# Side-chain swaps in an antibody against a bacterial plasmid stabilization protein

The target, a plasmid stabilization protein: MSVRYTPRARRHLDGIAAFISAHNEEAARRVGVRIRETIELLAEFPRMGHKGTVSHTLEMVVPGLPFIVVYRVDSNGGQENLIVLGIYHCAQLRPAKSQ

The starting antibody Fv, numbered sequentially along each chain: VH: EVQLVQSGPELKKPGASVKVSCKASGYTFTDSIMNWVRQAPGQGLEWMGWIYPGNGETTYADDFKGRFVFSLDTSVSTAYLQISSLKAEDTAVYYCERLKGVSNWGQGTLVTVSS VL: DIQVTQSPSSLSASVGDRVTITCITSTDVLGLFNWYQQKPGKVPKLLISGVTKLQPGVPSRFSGSGSGTDFTLTISSLQPEDVATYYCLQAFSLPSTFGQGTKVEIK

Modelled complex:
Amino acid sequence: MSVRYTPRARRHLDGIAAFISAHNEEAARRVGVRIRETIELLAEFPRMGHKGTVSHTLEMVVPGLPFIVVYRVDSNGGQENLIVLGIYHCAQLRPAKSQ
Amino acid sequence: EVQLVQSGPELKKPGASVKVSCKASGYTFTDSIMNWVRQAPGQGLEWMGWIYPGNGETTYADDFKGRFVFSLDTSVSTAYLQISSLKAEDTAVYYCERLKGVSNWGQGTLVTVSS
Amino acid sequence: DIQVTQSPSSLSASVGDRVTITCITSTDVLGLFNWYQQKPGKVPKLLISGVTKLQPGVPSRFSGSGSGTDFTLTISSLQPEDVATYYCLQAFSLPSTFGQGTKVEIK
């Protein structure tokens, strides 16, 4: 199954990479590998993720990291594609605290 | 030489708003993350969140979601922190920090909220 | 949230003494761990990033060590100009968390 990224998902990846590499280049490399491996696994087993909070989306926590891949599976001309919609830090999906 | 120059001190009443500026020079503004850090008088450092000028993505610490908004004007290499509905506990020095392996700090902006 | 416990909260030592400051995180932070120095009346300054990487211009008497959840800043021979408050930061889990700080003074 081919993997495609939305512009939003690409921006999320770029931001994550910039933030982590600003602190630790080796850590940024390892995180990048683990995210990629998780997406590759989802391309083989797309139903591993949990039903997302948005209709027709699935979510998968990146093992050992505080990141969630949000994705869907599209059929396009009889070919299934994994569409990565976003990559979020788990804290970004938490509600705001009372001010 | 890398410089982050912040706007001057502010004296505000509860309920008002403030916008702190952080003007960057000496590097490519879009290449580095910008952290915001708060320090209440006599207290330690508190991480507020970051903004990536390369694409505008933001992340806020939980205590800073809502009333605190990071923004940019890339045409003048400037980051902004806006605080609405100011409370007395918002009295602090607010720092911007550029980080890309190397760290540079603004001089800090004292915001005083007096009841 | 990840808790960061920094110790001691303050210390007083003589010039030439070896000084050790410790931070313990509640979870593994994957080496996303920094040390900062703030001299009295000055802005904070990053000393060490990525657990062990000295920033440009930081004297070699400063070193960082640790892994997983236990991290240490060492000043091998304390100098008068090292009087400051030192903070650790974990940047792995959001929100990033500073330790409470360690105020270092000369006897």

All structures and binding outcomes here are computed predictions, and none comes from an experiment.

## Light N34D

Light Asn34, in CDR-L1, only grazes target His23. Swapping it for aspartate is expected to help, and this mutant becomes the parent sequence. Asp34 forms a hydrogen bond with His23, probably because a carboxylate is a better acceptor than an amide for the histidine ring.

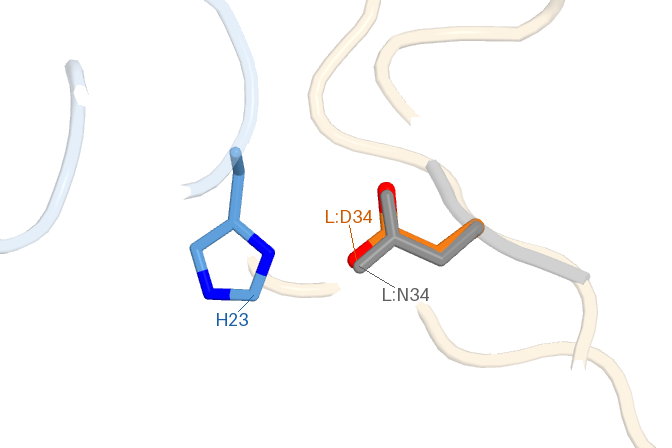
Light N34D beside target His23, with the old side chain gray, the new one orange and target residues blue. Dashes in these pictures mark polar contacts in a single prediction; only those that persist from model to model count as bonds in the text.

## Light L89R

Light Leu89, in CDR-L3, also lies at the edge of target His23. Arginine here is predicted to be severely damaging, and leucine stays. The mutant has no reliable modelled complex, so any reason is conjecture, but a long, charged side chain may be hard to accommodate.

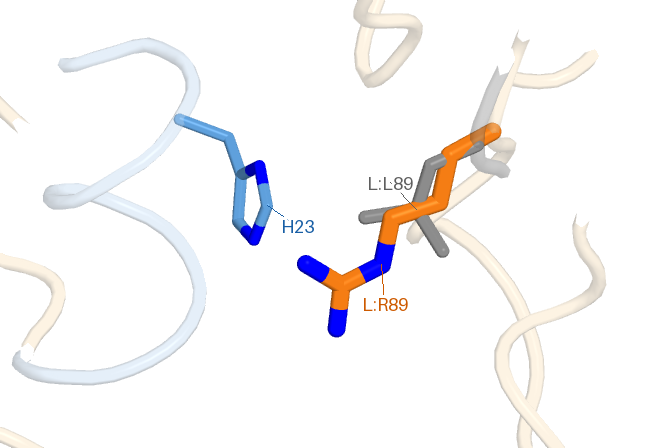
Light L89R near target His23.

## Heavy T59Y

Heavy Thr59, in CDR-H2, hydrogen-bonds to target Gln92. The tyrosine mutant is expected to be a weaker binder and is set aside. Its ring rests against target Ala91 and Gln92, but the hydrogen bond disappears, as does the contact of heavy Ile33 with target Ala22. The added bulk apparently fails to repay these losses.

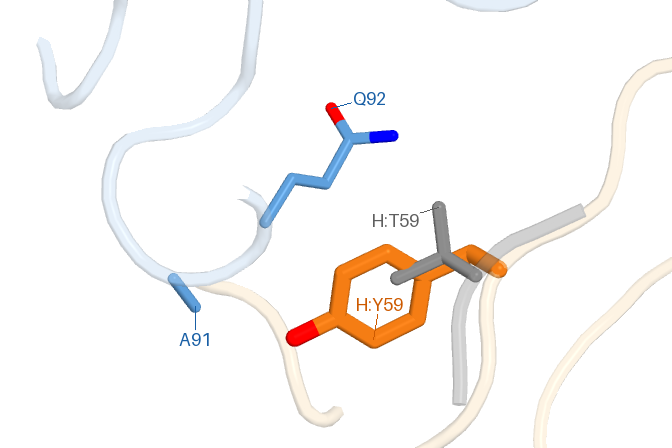
Heavy T59Y with target Ala91 and Gln92.

## Heavy N35V, heavy Y52N and light L94T

Heavy Asn35 brushes target Phe19, and heavy Tyr52 lies against target Ala18. Light Leu94 contacts target Phe19 and His89, with a backbone hydrogen bond to the latter. Together the swaps are expected to hurt badly, and none is kept. No dependable binding geometry emerges. Shrinking Tyr52 and Leu94 plausibly removes hydrophobic cover from the target's helix, though no single swap can be blamed.

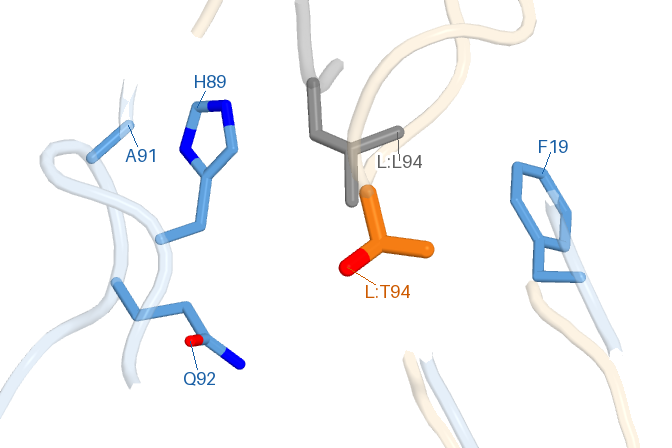
Light L94T with target Phe19, His89, Ala91 and Gln92.

## Heavy G101N

Heavy Gly101, in CDR-H3, shares a main-chain hydrogen bond with target Ala22. Asparagine is predicted to be damaging, so glycine remains. Asn101 bonds to target Glu25 instead of Ala22, suggesting that a side chain here disturbs the close approach of the two backbones.

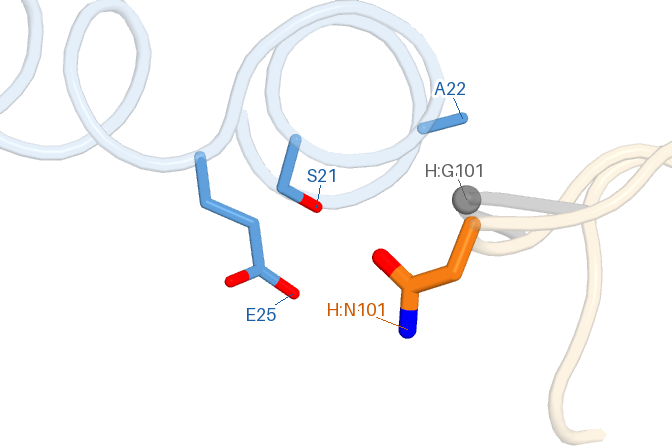
Heavy G101N with target Ser21, Ala22 and Glu25.

## Heavy K100V

Neighboring heavy Lys100 makes only glancing contact with target Ala22. The valine mutant is expected to be a much weaker binder and is dropped. It cannot be placed on the target with confidence, and the lysine's slight contact does not explain why. A branched residue might alter the shape of CDR-H3.

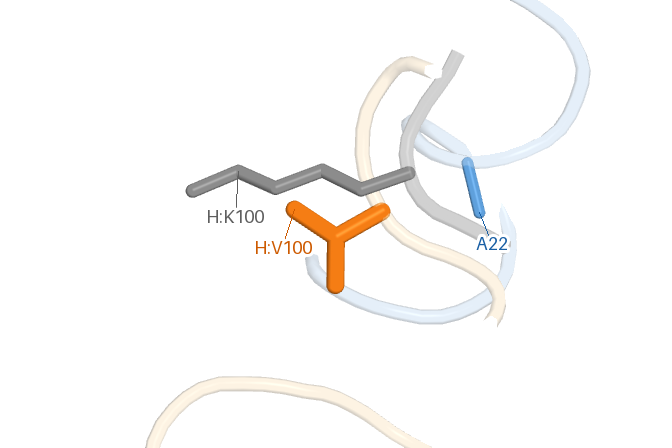
Heavy K100V, overlaid on the parent's pose, near target Ala22.

## Heavy L99I, heavy G101V and light F92Y

Heavy Leu99 nestles against target Ala22 and His23, heavy Gly101 bonds to the Ala22 backbone, and light Phe92 covers target Leu65 and Pro66. This combination is predicted to be highly damaging, leaving the parent sequence unchanged. Its placement on the target is uncertain. Losing Gly101 is a suspect, given the asparagine result, but the effects cannot be separated.

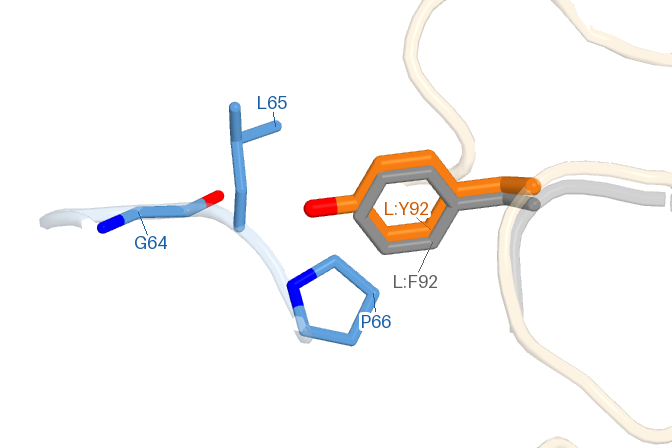
Light F92Y, overlaid on the parent's pose, with target Gly64, Leu65 and Pro66.

## Light F92L

This swap alters only light Phe92, the CDR-L3 ring that meets target Leu65 and Pro66. Leucine is predicted to be tolerated, with no clear gain, so the parent keeps phenylalanine. Leu92 gives up Leu65, holds on to Pro66 and adds a backbone hydrogen bond to target His89. An aliphatic side chain seems adequate against this hydrophobic loop.

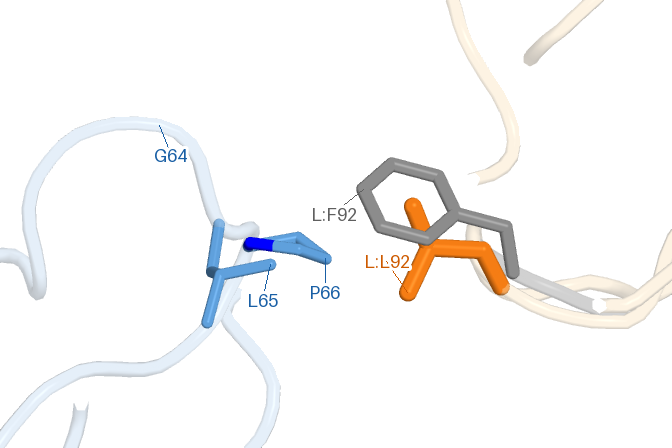
Light F92L with target Gly64, Leu65 and Pro66.

## Heavy T58S and light L30I

Heavy Thr58 skims target Gln92, while light Leu30 sits loosely among target Asn24, Ala27, Arg30, Gly64 and Leu65. The pair is predicted to be advantageous, and both swaps enter the parent sequence. Ser58 remains peripheral, but Ile30 makes a backbone hydrogen bond to target Arg30. Heavy Glu57 and Thr59 also settle against target His12 and Gln92, respectively. Small shifts in both loops may improve the fit, and neither swap can be credited alone.

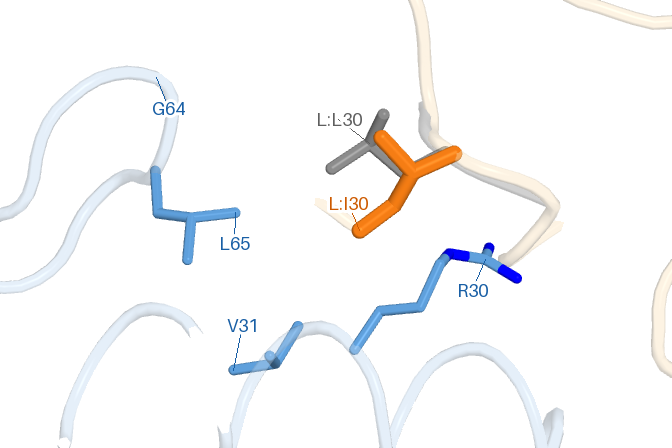
Light L30I with target Arg30, Val31, Gly64 and Leu65.

## Heavy L99Y

Heavy Leu99, the CDR-H3 residue against target Ala22 and His23, now becomes tyrosine. The swap is expected to hurt greatly and is rejected. No credible complex is obtained, perhaps because the ring does not fit a space suited to leucine.

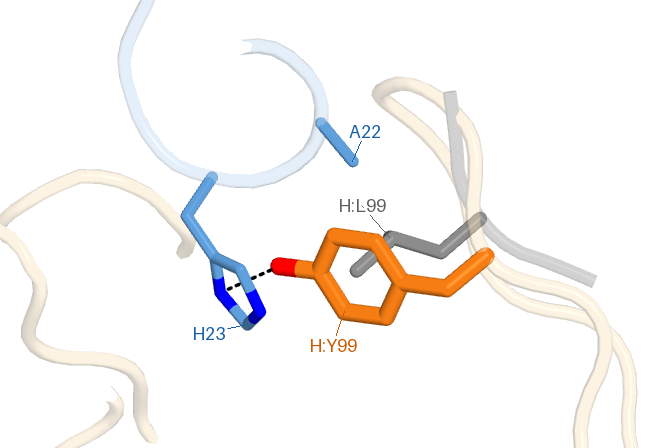
Heavy L99Y with target Ala22 and His23.

## Heavy N55K

Heavy Asn55, in CDR-H2, leans on target Arg11 and hydrogen-bonds to its backbone. With lysine, the antibody is expected to be a weaker binder, so asparagine stays. Lys55 contacts target Asp14 and forms a salt bridge with it, but abandons Arg11. The new ion pair apparently does not cover that loss, and the nearby arginine may disfavor another positive charge.

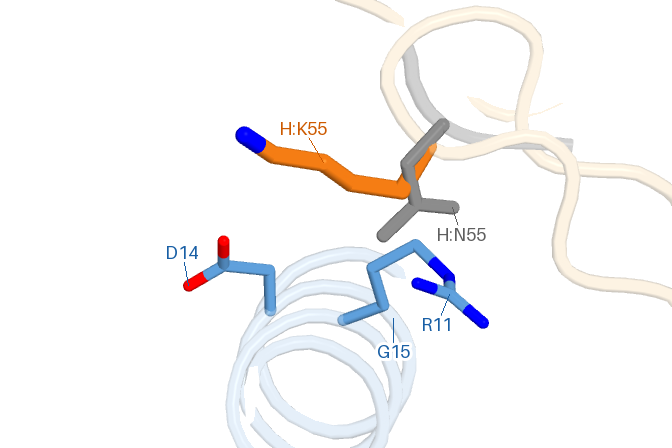
Heavy N55K with target Arg11, Asp14 and Gly15.

## Light F92S

Here serine replaces light Phe92 over target Leu65 and Pro66. The swap is predicted to be very damaging and is discarded. Like leucine, Ser92 makes a backbone hydrogen bond to target His89, but it loses Pro66 as well as Leu65. Light Ile30 picks up Leu65 and light Leu94 reaches target Gln92, while heavy-chain contacts with target Arg11, Gly15 and Arg94 fall away. The contrast with leucine suggests that hydrophobic bulk against Pro66 matters.

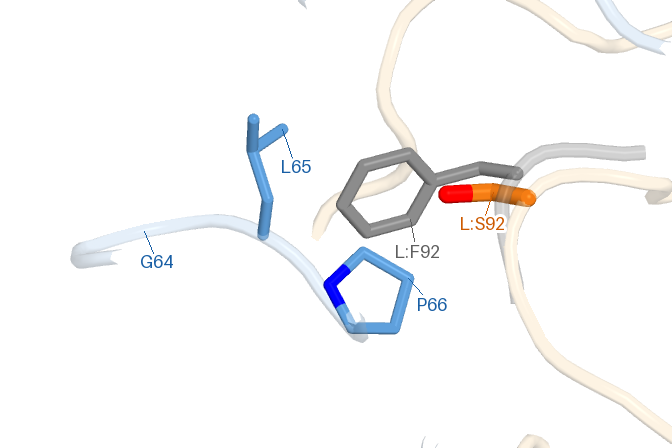
Light F92S with target Gly64, Leu65 and Pro66.

## Light D34N

This swap returns light Asp34, the hydrogen-bond partner of target His23, to asparagine. The reversal is expected to hurt substantially, and aspartate is retained. Asn34 once more scarcely reaches the histidine. Both directions of the swap thus point to the value of the carboxylate's hydrogen bond.

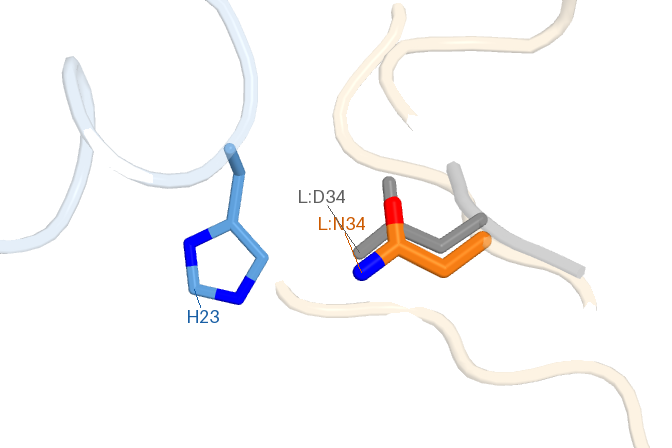
Light D34N beside target His23.

## Heavy L99W

Tryptophan is next to replace heavy Leu99 against target Ala22 and His23. A far weaker binder is expected, so leucine stays. As with tyrosine, the modelled complex is unreliable. The two results suggest that this site lacks room for a large aromatic ring.

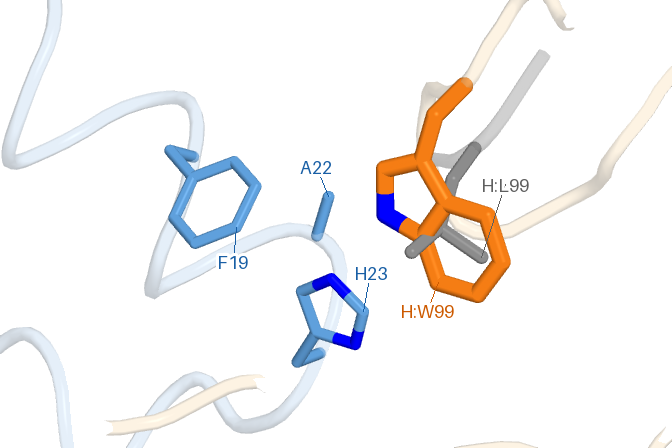
Heavy L99W with target Phe19, Ala22 and His23.

## Heavy N55Y, light L94F and light S96V

Heavy Asn55 engages target Arg11. Light Leu94 lies against target Phe19 and His89, with backbone hydrogen bonds to His89 and Arg94, and light Ser96 just reaches Phe19. This mutant is expected to be a stronger binder and becomes the parent sequence.

Tyr55 spans target Arg11 and Asp14 and hydrogen-bonds to Asp14. Unlike lysine, it reaches the acid without leaving the arginine. Phe94 preserves the Phe19 and His89 interactions but not the Arg94 bond, and Val96 remains marginal. Heavy Glu57 and Thr59 lose their recently gained packing, while an unfavorable approach of heavy Lys65 to target Arg94 eases. The aromatic rings may supply the benefit, but the contributions are not isolated.

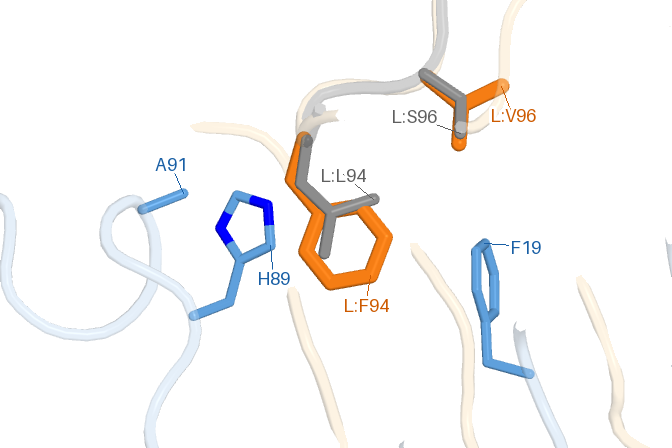
Light L94F and S96V with target Phe19, His89 and Ala91.

## Heavy G54K

Heavy Gly54, in CDR-H2, has no consistent contact with the target. Lysine is expected to help and is carried forward. It forms a salt bridge with target Asp14, as Lys55 did, but here there is no existing contact to sacrifice, which probably explains the difference.

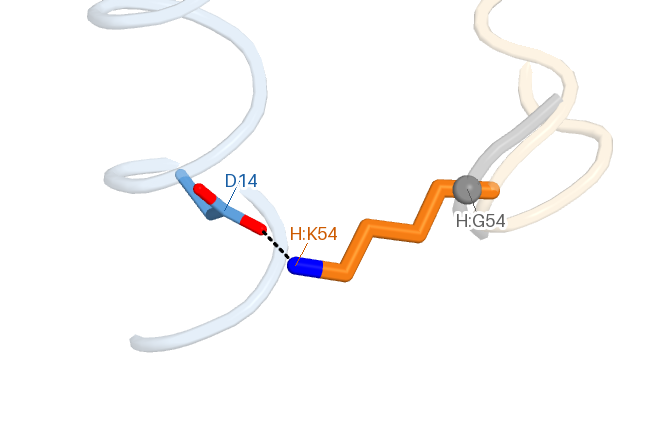
Heavy G54K beside target Asp14.

## The resulting design and what the target favors

The best design overall carries heavy G54K, N55Y and T58S with light L30I, N34D, L94F and S96V. It is expected to be a much stronger binder than the starting antibody, and its interface is modelled with confidence.

Its sequence: VH: EVQLVQSGPELKKPGASVKVSCKASGYTFTDSIMNWVRQAPGQGLEWMGWIYPKYGESTYADDFKGRFVFSLDTSVSTAYLQISSLKAEDTAVYYCERLKGVSNWGQGTLVTVSS VL: DIQVTQSPSSLSASVGDRVTITCITSTDVIGLFDWYQQKPGKVPKLLISGVTKLQPGVPSRFSGSGSGTDFTLTISSLQPEDVATYYCLQAFSFPVTFGQGTKVEIK

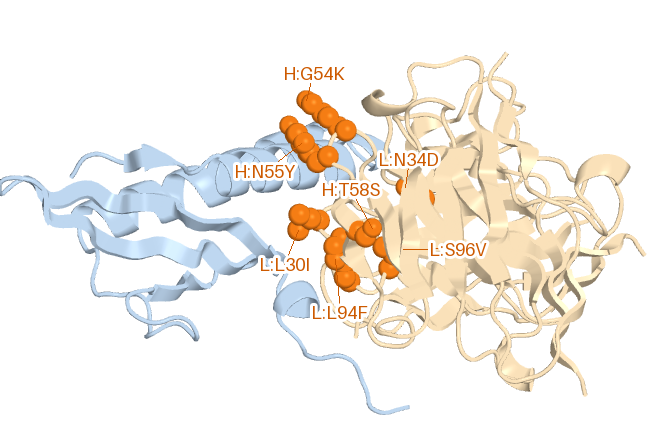
The final complex, with the target pale blue, the binder pale orange and side chains that differ from the start as orange spheres.

The predictions favor hydrophobic cover along the target helix bearing Gly15, Ala18, Phe19 and Ala22, supplied by heavy Ile33, Trp50 and Tyr52 and light Phe94. Where that helix ends, at Ala22 and His23, they favor leucine at heavy 99, glycine at heavy 101 and a carboxylate at light 34. The target's Leu65 and Pro66 loop calls for a sizable nonpolar residue at light 92, either phenylalanine or leucine.

Toward the edges, the predictions favor complementary polar groups. Heavy Lys54 pairs with target Asp14, heavy Glu57 pairs with target Arg11, and heavy Tyr55 lies across both. Heavy Thr59 bonds to target Gln92, while heavy Asp62 and Asp63 meet target Arg94 and Lys97, although those two acids were never varied.

The predictions disfavor large rings at heavy 59 and 99, serine at light 92, and swaps that trade an established hydrogen bond for a new contact, as heavy N55K and G101N do. They also disfavor arginine at light 89 and valine at heavy 100, so a residue with little target contact is not necessarily free to change.